# Reading mutations in a minibinder for a MerR family regulator

The target is a MerR family transcriptional regulator from Pseudomonas aeruginosa.

Target sequence: MKIGELAKLTGLATSRIRFYEASGLIRSQRKANGYRDYAADTVWILELVTGARGAGFSLEEIARLLPSGDGAWQHGELLEGLRRKVAEIEALQRRLEQNKAQLLVAIER

Starting minibinder: PPPSLFGILEELARQFSGLRKSDLSEAEKAEARRRAGRKLDELERRWVAALDDEDLDEAERERRAAEIIEETFAQMTVDEIAALLDAFLQ

Structure prediction before any mutation:
């Protein structure tokens, strides 16, 4: 699909889509007529990247979760990385609640 | 061809194959990753703003976007570059 259609489907500005392409997070193919063509699964990839960004992941963290260097994203690998990150956050929340409880006990003295 | 973030990282990986063999502790590596992440997020913001700048023509937008990439990497430490290489070029 063309970048204009990709922007409509994802809600992203074309400048941001171009940035993700320049960073290697998505890929396009140049057609003989000069247009950039994006595979249909690019919509899904951009939705996941946008969701991770909205959840507070840096681009460095998102890139770490992804297979590097090839022209194809592995949908399952990104989802698995996000699930692992959620589990890490949940574990940290539990540890922080325990630390808070310990401090409150100390303060009550 | 205009420089891209990914293309610059690939070239740096070839030139500096030893960057990933740091003597840093795990805590120092984590701090370098956080600093690199903040600089990359700022790069994204500036790059996108340059492409959206209505006061520039297309050639000026692209030239400014390339300058922003160069300026960002010029201000990175070796440890921060290594963190990006580890993240993007695993």
């Amino acid at each position: 699909m063309k970048i204009g259609e990709l922007a409509k489907l994802t809600g992203l500005a074309t400048s941001r889509i171009r940035f993700y392409e320049a960073s290697g997070l998505i890929r396009s193919q140049r057609k003989a007529n000069g247009y950039r063509d994006y595979a249909a699964d690019t919509v899904w990839i951009l939705e996941l990247v946008t969701g991770a960004r909205g959840a507070g992941f840096s681009l460095e963290e998102i890139a770490r979760l992804l297979p590097s260097g090839d022209g194809a994203w592995q949908h399952g690998e990104l989802l698995e990385g996000l699930r692992r990150k959620v589990a890490e956050i949940e574990a940290l929340q539990r540890r922080l609640e325990q630390n808070k409880a310990q401090l409150l006990v100390a303060i009550e003295r | 061809p205009p420089p891209s973030l990914f293309g610059i990282l690939e070239e740096l990986a070839r030139q500096f194959s030893g960057l990933r063999k740091s003597d840093l502790s795990e805590a120092e590596k984590a701090e370098a990753r956080r600093r690199a992440g903040r600089k990359l997020d700022e790069l994204e913001r500036r790059w996108v703003a340059a492409l959206d700048d209505e006061d520039l023509d297309e050639a000026e937008r692209e030239r400014r976007a390339a300058e922003i990439i160069e300026e960002t990497f010029a201000q990175m430490t070796v440890d921060e570059i290594a963190a990006l290489l580890d993240a993007f070029l695993q």

All structures and outcomes here come from computational prediction, not from experiment.

## Trial 1: Arg33Glu

How does reversing a charge in binder helix 2 compare with the starting design, our initial reference?

Prediction: The variant ranks far lower. Arg33 lies against target Glu60 and Arg64. Glutamate could relieve repulsion from Arg64 but may clash with the charge of Glu60. The variant cannot be placed reliably, so this remains an inference.

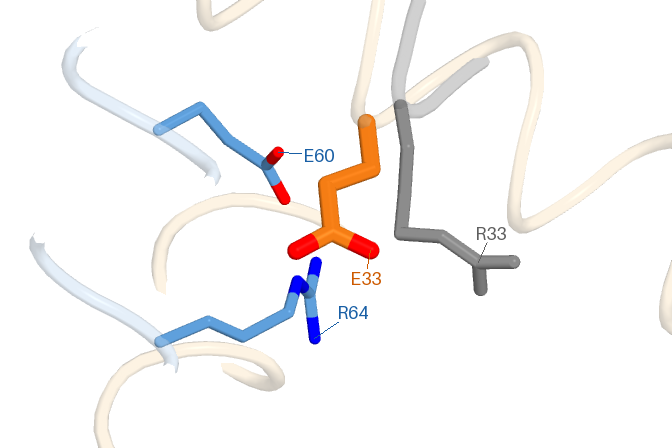
Arg33Glu overlaid on the reference pose near Glu60 and Arg64, with the old side chain gray, the new orange and target residues blue. Only one of the repeated predictions is pictured each time, with dashes for its possible hydrogen bonds; the description keeps to bonds found in a majority of the models.

## Trial 2: Glu58Ile

What happens when an acid in helix 3 becomes hydrophobic?

Prediction: Predicted affinity falls sharply. Glu58 forms a salt bridge with target Arg18, which isoleucine cannot do. That may explain the loss, though the variant's placement is uncertain.

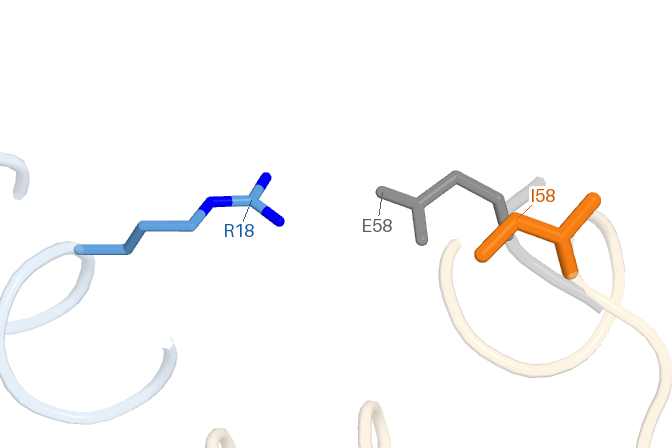
Glu58Ile overlaid on the reference pose near target Arg18.

## Trial 3: Ala87Gly

Does a single methyl group in helix 4 matter?

Prediction: Removing it brings a large predicted loss, with no dependable binding mode. Ala87 rests against target Glu60 and Arg64. Glycine gives up that packing and may also loosen the helix.

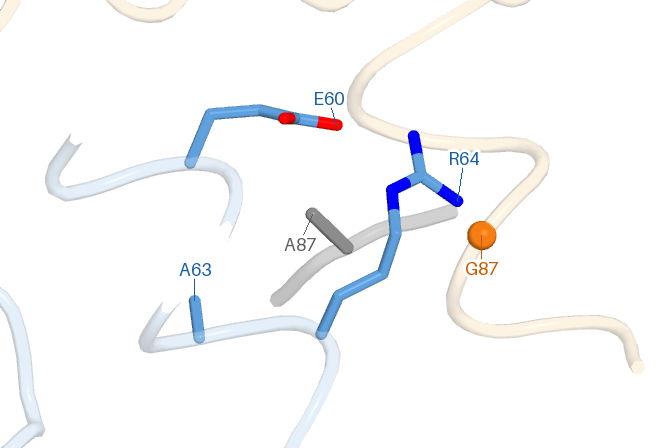
Ala87Gly overlaid on the reference pose near target Glu60, Ala63 and Arg64.

## Trial 4: Trp47Phe and Ala87Asp

How does a smaller ring in helix 2 fare alongside a new acid in helix 4?

Prediction: The pair is strongly disfavored, and the binder sits differently. Phe47 keeps tryptophan's contacts with target Arg18 and Phe19 and adds Ala22. Asp87 only grazes Arg64 and loses alanine's contact with Glu60, perhaps through charge repulsion. Neither mutation is tested alone.

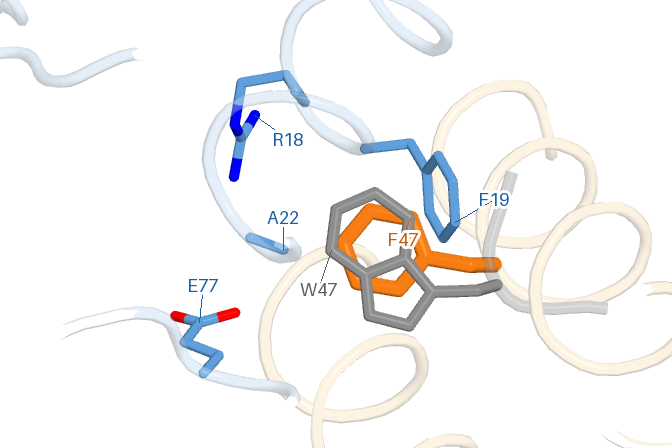
Trp47Phe near target Arg18, Phe19, Ala22 and Glu77, with the old binder overlaid on the new pose.

## Trial 5: Glu44His

Can histidine stand in for glutamate in helix 2?

Prediction: This variant is predicted to bind much more weakly, with no trustworthy placement. Glu44 forms salt bridges with target Arg16 and Arg53, hydrogen-bonds to Tyr20, and touches Phe19 and Leu59. A mostly neutral ring probably cannot satisfy those arginines.

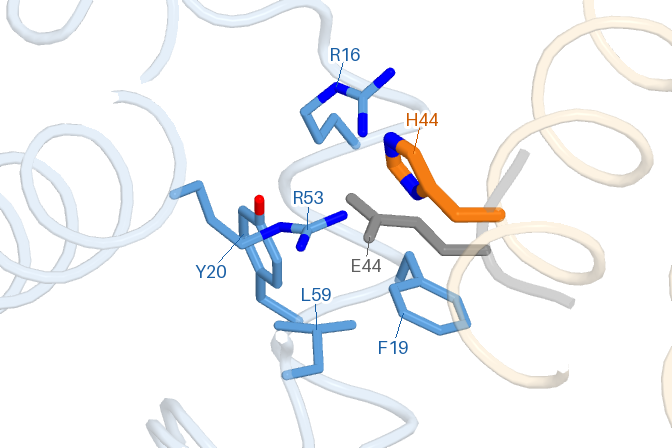
Glu44His overlaid on the reference pose near target Arg16, Phe19, Tyr20, Arg53 and Leu59.

## Trial 6: Glu44Leu and Trp47Phe

What about leucine at that position, together with phenylalanine at 47?

Prediction: Predicted affinity drops steeply, and the complex is unresolved. Leucine might suit target Phe19 and Leu59, but offers no charge to Arg16 and Arg53. That reading agrees with the histidine result, although Trp47Phe could also contribute.

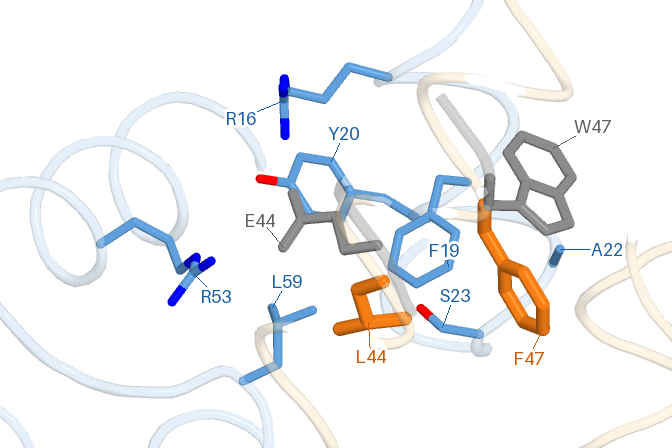
Glu44Leu and Trp47Phe overlaid on the reference pose near target Arg16, Phe19, Tyr20, Ala22, Arg53 and Leu59.

## Trial 7: Leu51Asp and Ala83Glu

What do added acids in helices 2 and 4 do?

Prediction: The rank is essentially unchanged, and the reference stays. Asp51 still touches target Ser15 and replaces leucine's packing against Arg18 with a salt bridge. Glu83 keeps a backbone hydrogen bond to target Arg64 and adds a salt bridge. However, binder Glu58 loses its bridge to Arg18, and binder Phe6 leaves Ser23, so gains and losses may cancel.

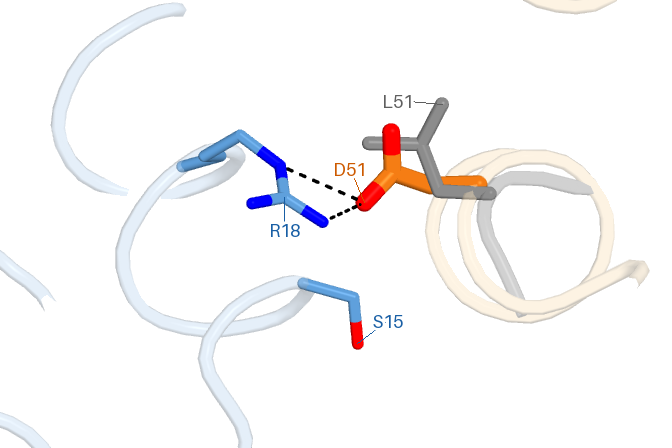
Leu51Asp beside target Ser15 and Arg18.

## Trial 8: Gly37Gln and Gln90Ile

How does a longer side chain in helix 2 combine with a hydrophobic C-terminal residue?

Prediction: Together they rank far lower, without a reliable model of the complex. Gly37 only skims target Ser58 and Glu60, where glutamine may be too bulky. Gln90 hydrogen-bonds to the target backbone at Ala63, Arg64 and Leu66, which an isoleucine side chain cannot do. Either change could be responsible.

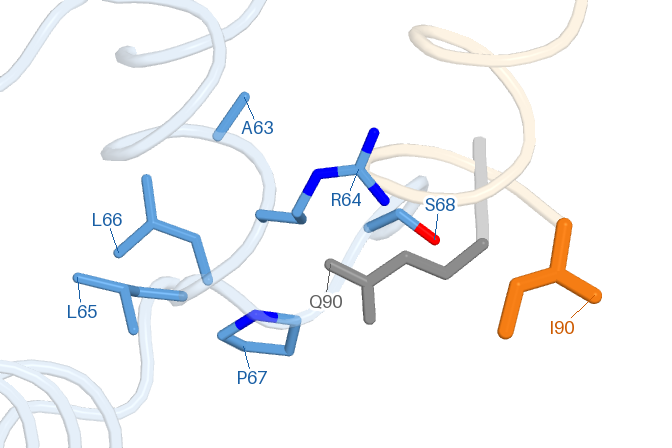
Gln90Ile overlaid on the reference pose near target residues Ala63 through Ser68.

## Trial 9: Asp41Met and Gln90Tyr

What follows from methionine in helix 2 and tyrosine at the C-terminus?

Prediction: The calculation strongly disfavors the pair and leaves its placement in doubt. Asp41 forms a salt bridge with target Arg53, touches Ser58 and hydrogen-bonds to the Leu59 backbone. Methionine lacks the required polar group, while tyrosine may fit poorly where glutamine's amide meets the target backbone. Their effects cannot be separated.

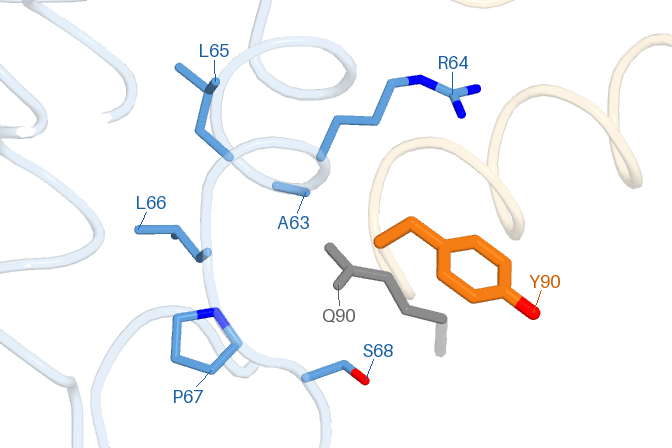
Gln90Tyr overlaid on the reference pose near target residues Ala63 through Ser68.

## Trial 10: Gly37Ala

Does a single methyl group in helix 2 matter?

Prediction: Predicted affinity rises, and this variant becomes the reference. Like glycine, Ala37 only brushes target Ser58 and Glu60. Binder Arg33 gains a salt bridge to Glu60 and Gln90 settles against Arg64, while binder Leu84 loses contact with Glu60. Alanine may steady the helix and so position its neighbors.

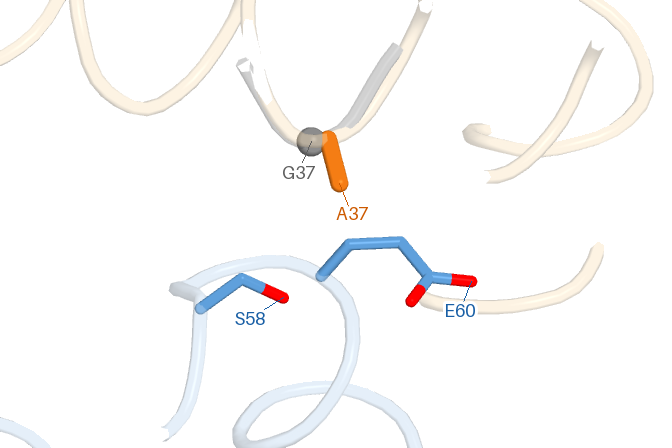
Gly37Ala beside target Ser58 and Glu60.

## Trial 11: Phe6Ile and Trp47Phe

How do smaller hydrophobic residues in helices 1 and 2 fare?

Prediction: The calculation favors the pair, and both enter the reference. Ile6 preserves the backbone hydrogen bond to target Ala22 and the packing against Ser23 and Gly24. Phe47 again adds Ala22 to its contacts with Arg18 and Phe19. Binder Asp86 gains a salt bridge to Arg64, while Asp41 loses its hydrogen bond to Leu59.

Neither mutation earns sole credit, but the result suggests that the earlier losses involving Trp47Phe owed more to its partners.

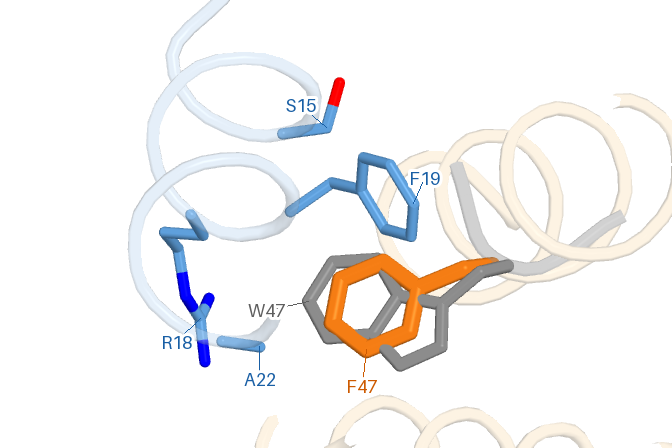
Trp47Phe beside target Ser15, Arg18, Phe19 and Ala22.

## Trial 12: Phe47Leu and Asp86Met

What if position 47 shrinks again while an acid in helix 4 becomes methionine?

Prediction: A large predicted loss follows, with no convincing arrangement of the complex. Leucine may cover target Arg18, Phe19 and Ala22 less well than a flat ring, and methionine cannot keep Asp86's salt bridge to Arg64. Both could matter.

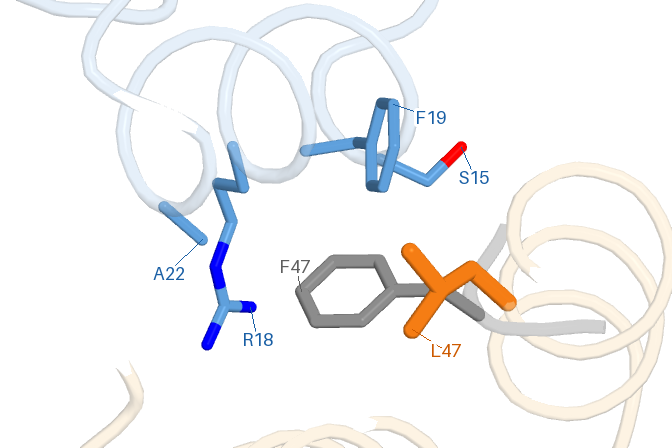
Phe47Leu overlaid on the reference pose near target Ser15, Arg18, Phe19 and Ala22.

## Trial 13: Ile6Gly and Leu51Met

How does glycine in helix 1 combine with methionine in helix 2?

Prediction: The variant ranks lower. Met51 retains leucine's contacts with target Ser15 and Arg18, but Gly6 makes no lasting contact, and binder Ser4 and Leu5 also let go. The binder shifts, bringing its Glu70 to target Arg84 and its Phe73 to Leu78 and Gly81. Removing the side chain at position 6 plausibly frees helix 1.

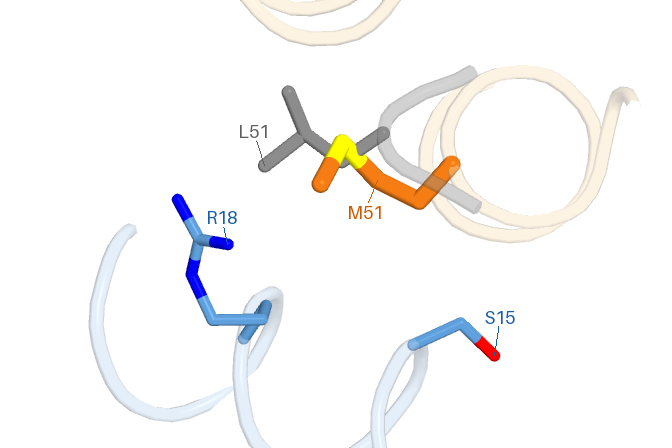
Leu51Met near target Ser15 and Arg18, with the old binder overlaid on the new pose.

## Trial 14: Leu5Met and Leu51Met

What happens when leucines in helices 1 and 2 both become methionine?

Prediction: This design is predicted to bind more tightly and becomes the reference. Met5 keeps the backbone hydrogen bond to target Ala22 and contact with Ser23, while Met51 stays against Ser15 and Arg18. Binder Ser4 loses Ala22, and Glu44 loses Tyr20 and Leu59, so the contacts do not explain the gain. The presence of Met51 here does point to Gly6 as the previous trial's likelier problem.

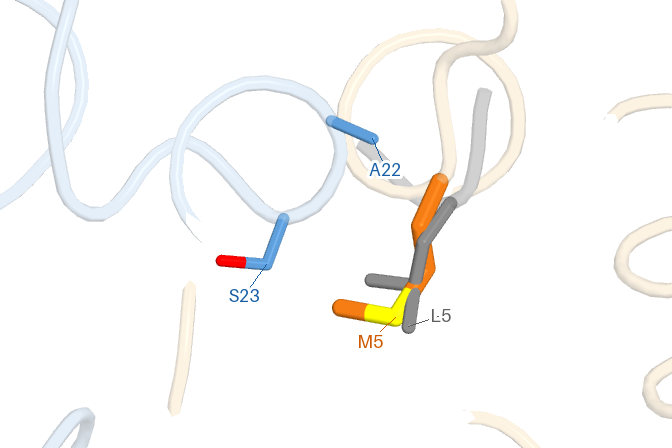
Leu5Met beside target Ala22 and Ser23.

## Trial 15: Glu44Asp

Can a shorter acid replace glutamate in helix 2?

Prediction: Predicted affinity falls a long way. Asp44 keeps the salt bridges to target Arg16 and Arg53 and the contact with Phe19. Yet binder Ile6 loses its backbone hydrogen bond to Ala22, and Arg33 its packing against Glu60. Reaching the arginines with a shorter side chain may strain the fit elsewhere.

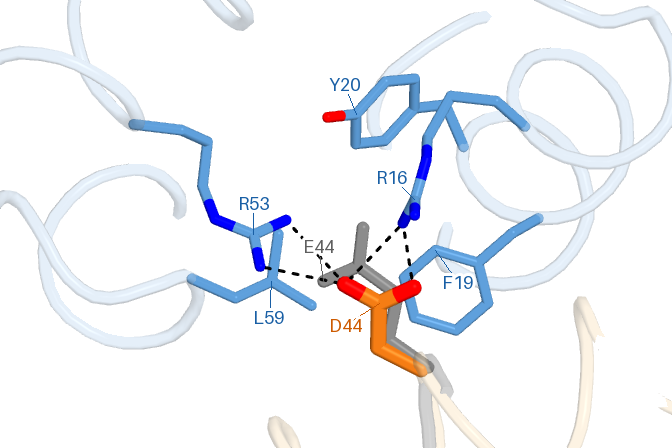
Glu44Asp beside target Arg16, Phe19, Tyr20, Arg53 and Leu59.

## Trial 16: Pro2Ala and Phe47Leu

How does leucine at 47 fare with alanine in the N-terminal loop?

Prediction: The pair ranks far lower and cannot be positioned with confidence. Pro2 only grazes target Arg18 and Arg36, whereas Phe47 lies against Arg18, Phe19 and Ala22. A repeated loss with Leu47 suggests that the ring matters, though that mutation is never isolated.

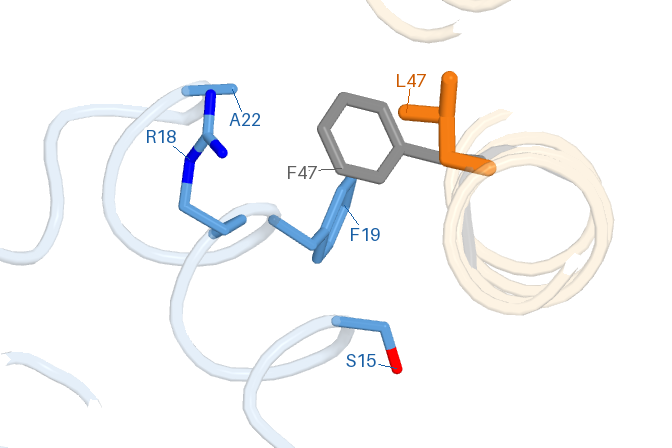
Phe47Leu overlaid on the reference pose near target Ser15, Arg18, Phe19 and Ala22.

## Trial 17: Met5Tyr and Ile6Met

What do tyrosine and methionine do side by side in helix 1?

Prediction: They are strongly disfavored, and the binder moves. Both positions abandon target Ala22 and Ser23: Tyr5 meets Ala63 and Trp73, while Met6 meets Arg64. Binder Ala87 gains a backbone hydrogen bond to Arg64, but Asp41 loses its salt bridge to Arg53 and Arg33 leaves Glu60. The new pair may fit the original site poorly.

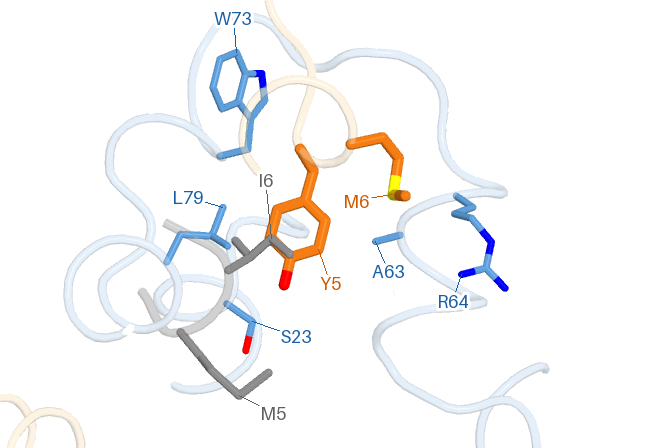
Met5Tyr and Ile6Met near target Ser23, Ala63, Arg64, Trp73 and Leu79, with the old binder overlaid on the new pose.

## What this target wants from a binder

The best design comes from trial 14 and carries Leu5Met, Phe6Ile, Gly37Ala, Trp47Phe and Leu51Met. It ranks far higher than the start, with a confidently modelled interface.

Final sequence: PPPSMIGILEELARQFSGLRKSDLSEAEKAEARRRAARKLDELERRFVAAMDDEDLDEAERERRAAEIIEETFAQMTVDEIAALLDAFLQ

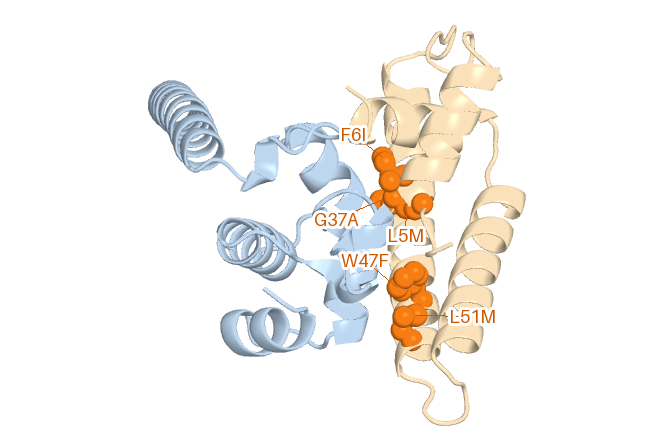
The final complex, with the target pale blue, the binder pale orange and side chains that differ from the start as orange spheres.

The predictions favor acids facing the target's arginines: binder Glu44 at Arg16 and Arg53, Asp41 at Arg53, and Glu58 and Glu62 at Arg18. At position 44, length appears to matter as well as charge.

They also favor hydrophobic cover along the target helix from Ser15 to Ser23. Binder Phe47 supplies an aromatic ring, flanked by Leu43, Val48 and Met51, while Met5 and Ile6 hold backbone hydrogen bonds to Ala22. Around target Glu60 and Arg64, the favored design keeps Arg33, Ala87 and Gln90, with a small, helix-forming alanine at 37.

The calculations argue against removing the acid at 44 or 58, shortening Glu44, reversing the charge at 33, or placing glycine at 87. Evidence from paired mutations also cautions against Gly6, Leu47, Asp87 and replacing Gln90 with isoleucine or tyrosine. Extra salt bridges alone do not ensure a predicted gain.